The target is a MarR-type helix-turn-helix domain protein from Entotheonella factor. Its binding site combines helical residues, strands and the adjoining loops, and the binder is a helical miniprotein of 63 residues.

Target sequence: MAAQRLSKLQRRIMRHLFAQYQRTQGGIAMGHLELAQTLGHDKGNLSHSLKTLEARGWVEVGRTPGGQADYVDLTPEGRKLACKIEQGCD

Starting binder: DILKKLIKILIKEADILAASKDYLGAYRFLHAILRFMRKNGYYDDKVRKKLKEMQKEADAKIN

Modelled complex:
Amino acid sequence: MAAQRLSKLQRRIMRHLFAQYQRTQGGIAMGHLELAQTLGHDKGNLSHSLKTLEARGWVEVGRTPGGQADYVDLTPEGRKLACKIEQGCD
Amino acid sequence: DILKKLIKILIKEADILAASKDYLGAYRFLHAILRFMRKNGYYDDKVRKKLKEMQKEADAKIN
């Protein structure tokens, strides 16, 4: 259970995606630059954080044939974790 | 080619939902279409742009 050691940025990403999921039942149709601008963070830090979350199986990143991200969504496991983050941040 | 025709039909269905002001329904449907397109090697940006527009319309309707 290594999931407990999320960075502040990773927690913010998970909460943002969970809020989107609660509203729309879907993900966010943005590339990493657009998402970084939305969250007010550096693109490099955002991309690194998303890569980690993807490797851990908590987010899904949709990519073009050239490898550019064009959407981000929570996996079912990511939704469970995001729900815990919302409750545990109290 | 048959998949392209199917995608066009599905997009028209999402447009019908949007015309009836069901922006969240349209968003859900377009999101499923986008996932289907990526799985089948279709990479135009049209559906992604529609998703952004439906998000905007849904956000405006809340107030």

The binder's second helix initially lies across target residues Thr24 to Gly27 and reaches Asp70, Tyr71 and Asp73 on a strand. Its third helix meets target Gln20, Arg23, Ala29 and Glu34. All structures and outcomes here come from computation, and no affinity has been measured. Every replacement is in the binder, and each mutant is compared with the parent, the best design up to that point.

## Mutant 1: K52I

K52I leaves predicted affinity essentially unchanged. Lys52, on the third helix, gives up a salt bridge to target Glu34, and the isoleucine only grazes target Ala29. That ion pair appears to contribute little, and the starting design remains the parent.

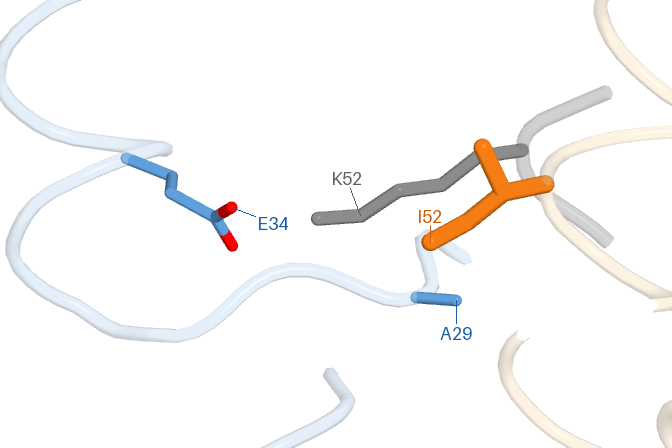
K52I beside target Ala29 and Glu34, with the old side chain gray, the new one orange and target residues blue. In every panel, a dashed line is a polar contact in that particular model; the text goes by what most predictions agree on, which may be fewer bonds.

## Mutant 2: L34S/Y43I/I62D

The L34S/Y43I/I62D mutant is predicted to bind more weakly. In the parent, Leu34 rests against target Tyr71, the loop residue Tyr43 against Thr64 and Pro65, and Ile62 against Arg23. Reducing nonpolar surface at all three places may be costly, but the mutant has no reliable modelled placement to show which change matters.

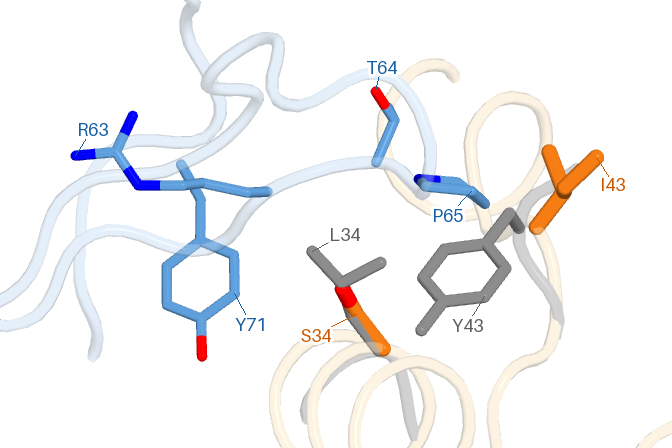
Y43I and L34S laid onto the parent's pose, with target Arg63, Thr64, Pro65 and Tyr71.

## Mutant 3: R38W

With R38W, predicted affinity decreases. Arg38, on the second helix, pairs with target Asp70, and tryptophan replaces its flexible, charged side chain with a bulky ring system. Either size or lost polar contact could be responsible, since the mutant's position on the target is uncertain.

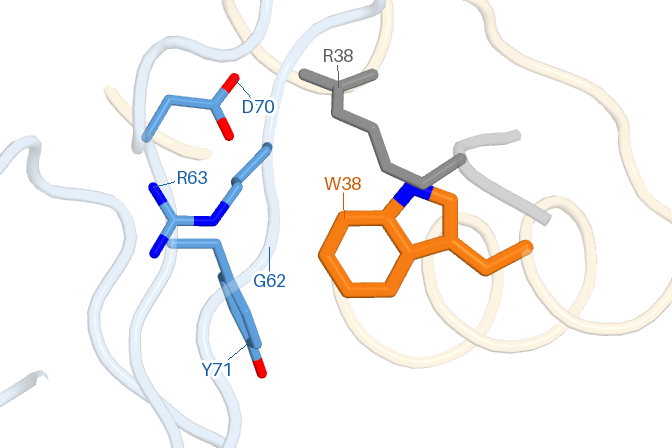
R38W with target Gly62, Arg63, Asp70 and Tyr71.

## Mutant 4: R28E/Y43L/D59L

Predicted affinity decreases for R28E/Y43L/D59L. The replacements reverse the charge lying against target Thr24 and Gln25, remove the ring beside Thr64 and Pro65, and eliminate the salt bridge from binder Asp59 to target Arg23. No dependable complex emerges, and the three effects cannot be separated.

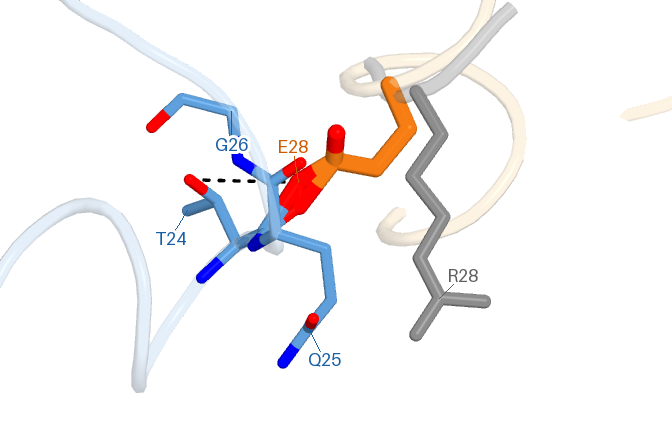
R28E with target Thr24, Gln25 and Gly26.

## Mutant 5: Y27F/H31F/M54L

Y27F/H31F/M54L is predicted to bind much more tightly and becomes the parent. On the second helix, Phe27 lacks the tyrosine's hydrogen bonds to target Gln20 and the Gly27 backbone but still lies against Thr24. His31 reached only target Gly26 and Gly27, whereas Phe31 trades a backbone hydrogen bond for additional packing against Ile28, Tyr71 and Asp73. Position 54 makes no lasting target contact before or after.

A nonpolar ring spanning the target's loop and strand is a plausible source of the gain, although no replacement is tested alone. Binder Arg35 and Arg38 also pack more extensively against the strands.

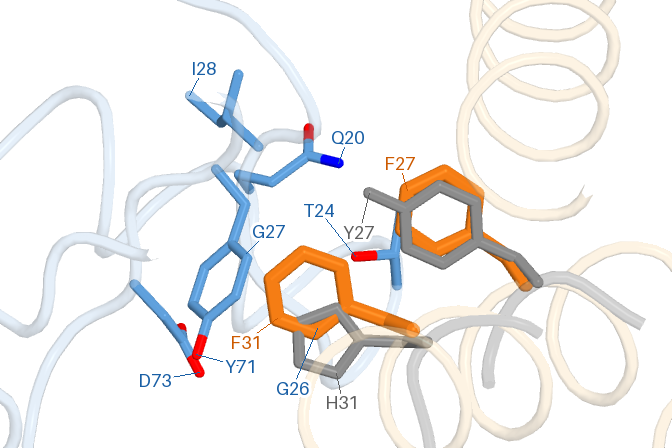
H31F and Y27F with target Gln20, Thr24, Gly26, Gly27, Ile28, Tyr71 and Asp73.

## Mutant 6: F31Y

F31Y causes a large decrease in predicted affinity. The added hydroxyl forms a hydrogen bond to target Asp73, but the ring loses Ile28, and binder Arg35 loses its salt bridge to Asp73. The new bond probably fails to repay the disturbed packing and the cost of removing water from the hydroxyl.

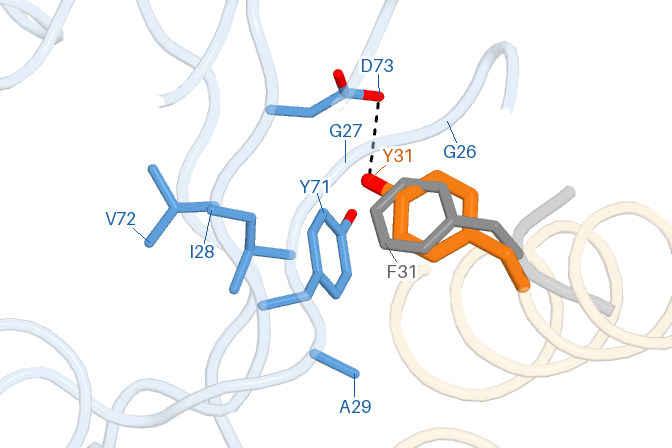
F31Y with target Gly26 to Ala29 and Tyr71 to Asp73.

## Mutant 7: R28Q/R35K/R38H

Predicted affinity holds about steady with R28Q/R35K/R38H. Gln28 shifts contact from target Gln25 to Thr24, hydrogen bonding to its backbone. Lys35 keeps the salt bridge to target Asp73 but loses Glu60. His38 exchanges the Asp70 salt bridge for a hydrogen bond and extends to target Gly62 and Arg63. Gains and losses may cancel, and the parent is retained.

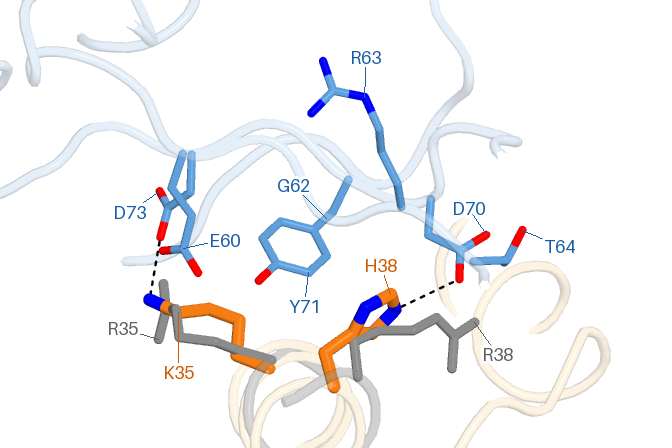
R38H and R35K with target Glu60, Gly62, Arg63, Thr64, Asp70, Tyr71 and Asp73.

## Mutant 8: R35K

R35K alone makes little difference to predicted affinity. Arginine bridges target Glu60 and Asp73, while lysine pairs only with Asp73, and both lie against Tyr71. Either cation seems adequate in this parent, which stays in place.

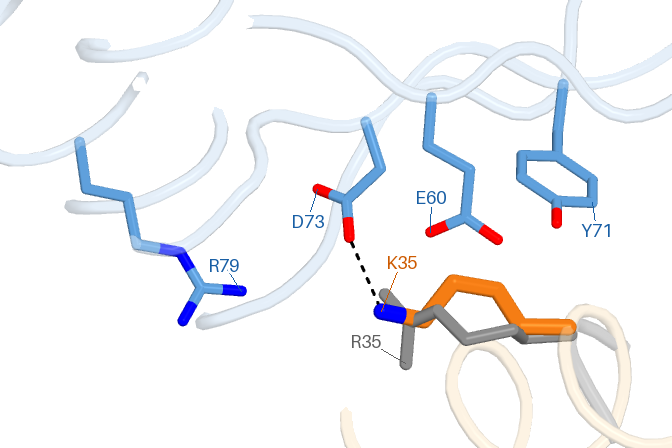
R35K with target Glu60, Tyr71, Asp73 and Arg79.

## Mutant 9: L30A/R38H/K56R

The L30A/R38H/K56R mutant is predicted to bind more tightly and is carried forward. Arg38 touched target Asp70 and Tyr71. His38 keeps both, adds Gly62, Arg63 and Thr64, and hydrogen bonds to Asp70 and the Arg63 backbone. Position 30 has no persistent target contact, and Arg56 merely brushes target Glu34.

A compact polar ring may suit this surface better than the tryptophan tried earlier. Histidine cannot take sole credit, however, because it has companions here and also appeared in the neutral mutant 7.

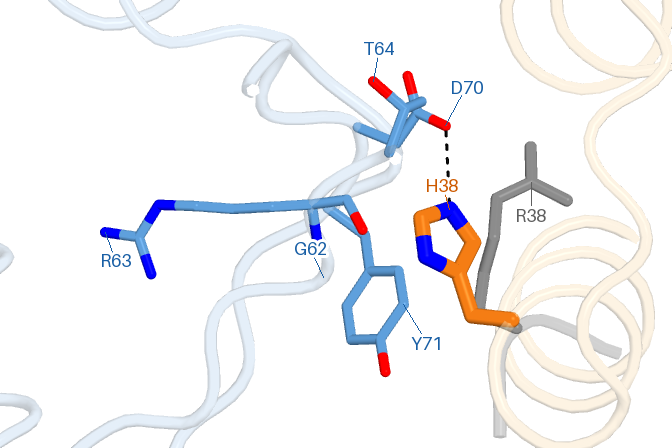
R38H with target Gly62, Arg63, Thr64, Asp70 and Tyr71.

## Mutant 10: K52I

In this parent, K52I is predicted to bind far more weakly. Lys52 now forms a salt bridge with target Asp70, and isoleucine retains only the Ala29 contact. Binder Tyr43 and Arg48 also lose their packing against target Thr64. The contrast with mutant 1 suggests that the lysine's value depends on its partner and surroundings.

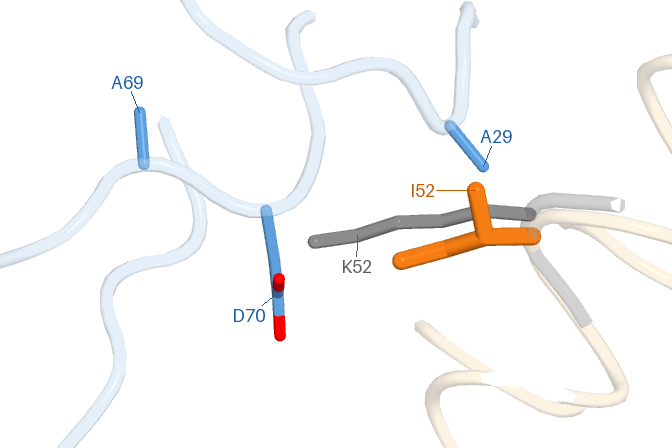
K52I with target Ala29, Ala69 and Asp70.

## Mutant 11: R35K

Predicted affinity decreases when R35K is introduced here. Lysine keeps the contacts with target Glu60 and Tyr71 and even adds a salt bridge to Asp73. However, binder Phe27 loses target Gln20, Phe31 loses Ile28, and Leu34 loses Ala29. This shift in packing along the helix may explain why a previously neutral replacement now carries a cost.

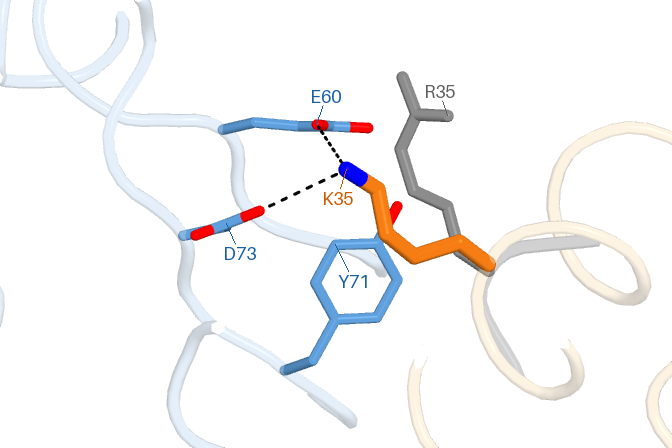
R35K with target Glu60, Tyr71 and Asp73.

## Mutant 12: R28K/F31L/R35E

R28K/F31L/R35E produces a steep decrease in predicted affinity. Lys28 loses the hydrogen bond to the target's Thr24 backbone, and Leu31 no longer reaches Ile28 or Asp73. Glu35 forfeits the salt bridge to target Glu60 and puts a negative charge near Asp73. Poorer packing and charge repulsion are both likely contributors.

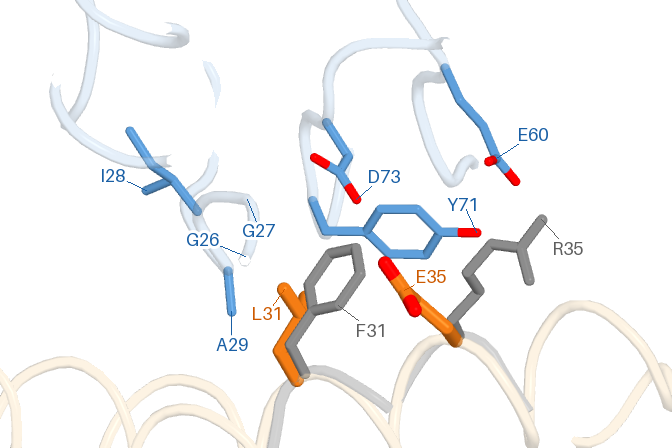
F31L and R35E with target Gly26 to Ala29, Glu60, Tyr71 and Asp73.

## Mutant 13: R28Q

With R28Q, predicted affinity is about the same, and the parent is kept. Glutamine loses the arginine's packing against target Thr24 and Gln25 but preserves the hydrogen bond to the Thr24 backbone. A positive charge therefore seems unnecessary here.

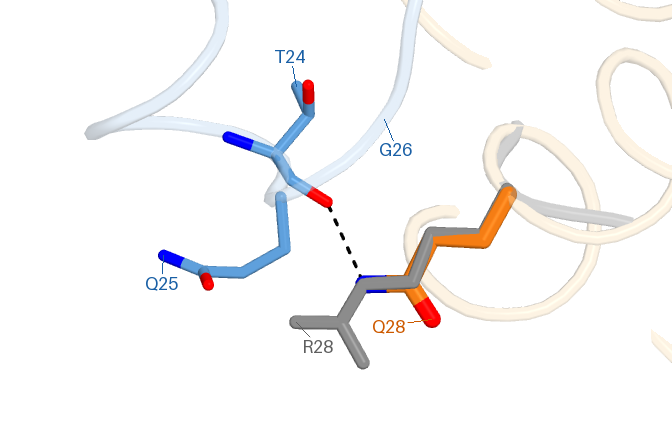
R28Q with target Thr24, Gln25 and Gly26.

## Mutant 14: L34R

The L34R mutant is predicted to bind much more weakly. Leu34, in the second helix, nestles against target Ala29, Asp70 and Tyr71. Arginine gains a salt bridge and a backbone hydrogen bond to Asp70 but loses Tyr71, while binder Phe31 loses target Ile28. Close nonpolar fit appears to be worth more here than the new polar bonds.

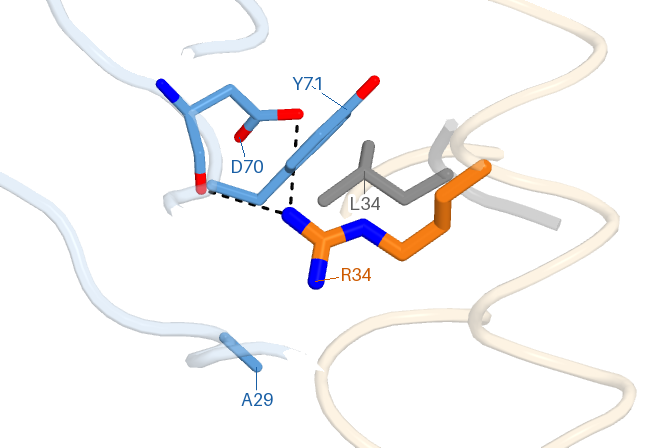
L34R with target Ala29, Asp70 and Tyr71.

## Mutant 15: M37A

Predicted affinity increases with M37A, which becomes the parent. Neither methionine nor alanine at this second-helix position has steady contact with the target, so the contacts do not explain the gain. An effect on the binder's own helix packing is possible.

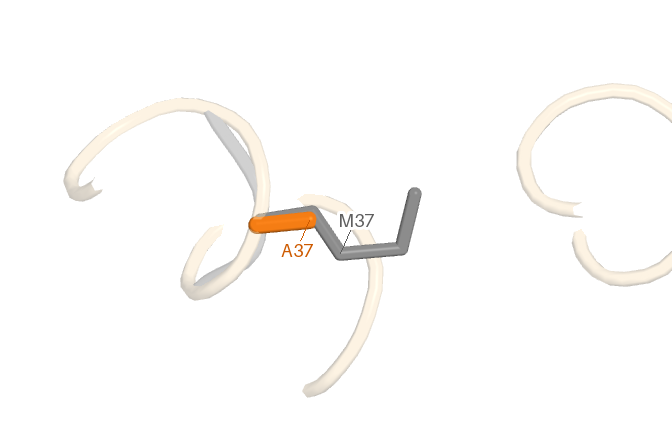
M37A, with no target residue close enough to be drawn.

## Mutant 16: I62V

I62V brings a sharp decrease in predicted affinity. Ile62, at the end of the third helix, lightly touches target Arg23 and Thr24, and the shorter valine reaches only Arg23. So small a change in contact does not readily account for so large an effect.

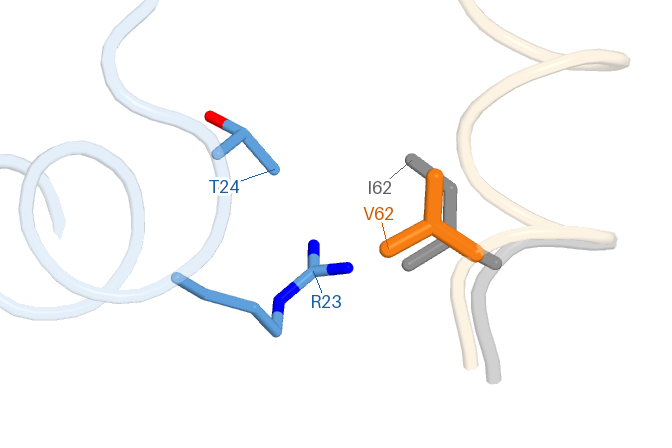
I62V with target Arg23 and Thr24.

## Mutant 17: A26S/R28Q/K52I

A26S/R28Q/K52I is predicted to bind more weakly. Position 26 stays clear of the target, Gln28 keeps the Thr24 backbone hydrogen bond, and Ile52 touches target Asp70 without the lysine's salt bridge. Binder Phe27, Phe31 and Leu34 also shed contacts. Mutants 10 and 13 make K52I the likeliest cause, although the decrease is smaller than in mutant 10.

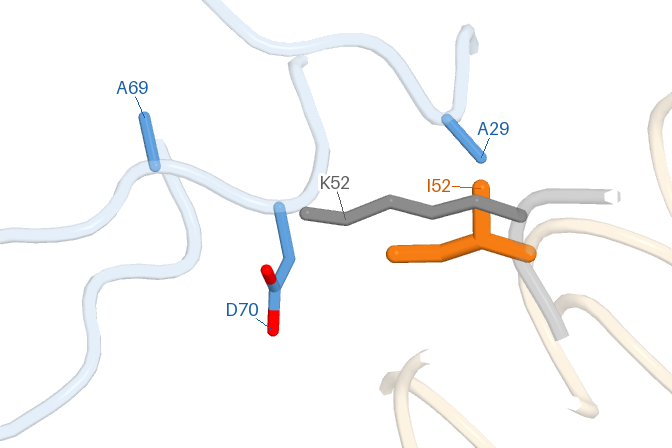
K52I with target Ala29, Ala69 and Asp70.

## Mutant 18: A19K/D45E/I62V

Predicted affinity decreases greatly with A19K/D45E/I62V. Position 19 on the first helix and position 45 on the third have no sustained target contacts, while Val62 again loses the light touch on target Thr24. The result fits mutant 16, though the contacts still offer little explanation.

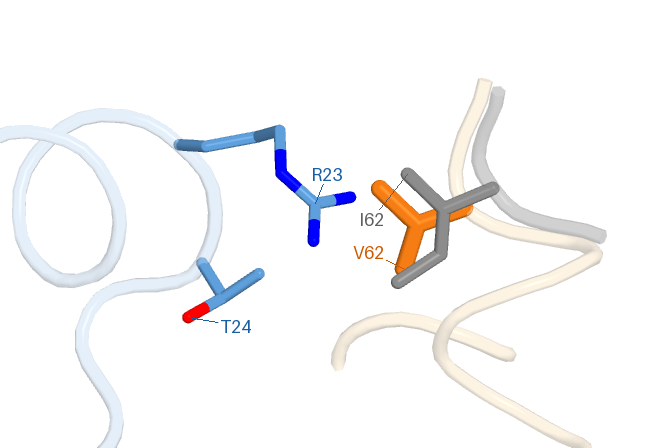
I62V with target Arg23 and Thr24.

## The resulting design

The best design is mutant 15, which carries Y27F/L30A/H31F/M37A/R38H/M54L/K56R. It is predicted to bind far more tightly than the starting design, with a confidently modelled interface.

Final binder: DILKKLIKILIKEADILAASKDYLGAFRFAFAILRFAHKNGYYDDKVRKKLKELQREADAKIN

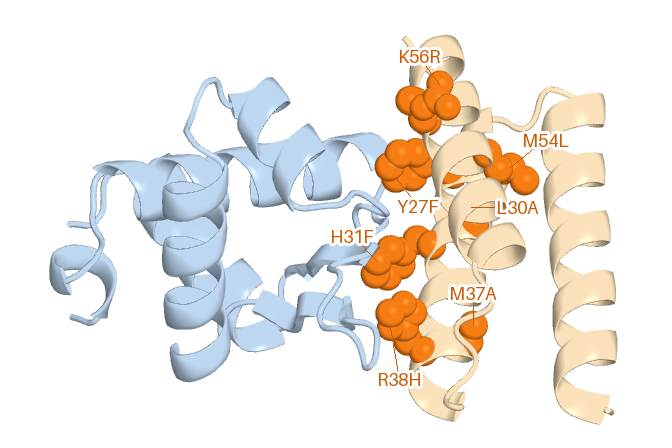
The final complex, with the target pale blue, the binder pale orange and side chains that differ from the start shown as orange spheres.

## What the target asks of a binder

The predictions favor a nonpolar face on the binder's second helix: Phe27 against target Gln20, Thr24 and Gly26, Phe31 spanning Ile28 and Tyr71, and Leu34 against Ala29 and Tyr71. Polar side chains complete the fit, with Arg35 at target Glu60, and His38, Arg48 and Lys52 around Asp70. Position 28 accepts arginine or glutamine, both of which bond to the target's Thr24 backbone. Alanine is preferred to methionine at 37, and isoleucine to valine at 62, for reasons the contacts leave open. Binder Tyr43 and Asp59 keep their contacts with target Pro65 and Arg23, respectively, but neither is tested alone.

The predictions argue against a hydroxyl on the ring at 31, arginine at 34, tryptophan at 38 and probably an acid at 35. They also disfavor replacing Lys52 with isoleucine once it pairs with target Asp70. On this surface, an extra hydrogen bond or salt bridge is not expected to help if it disturbs the packing around target Ile28 and Tyr71.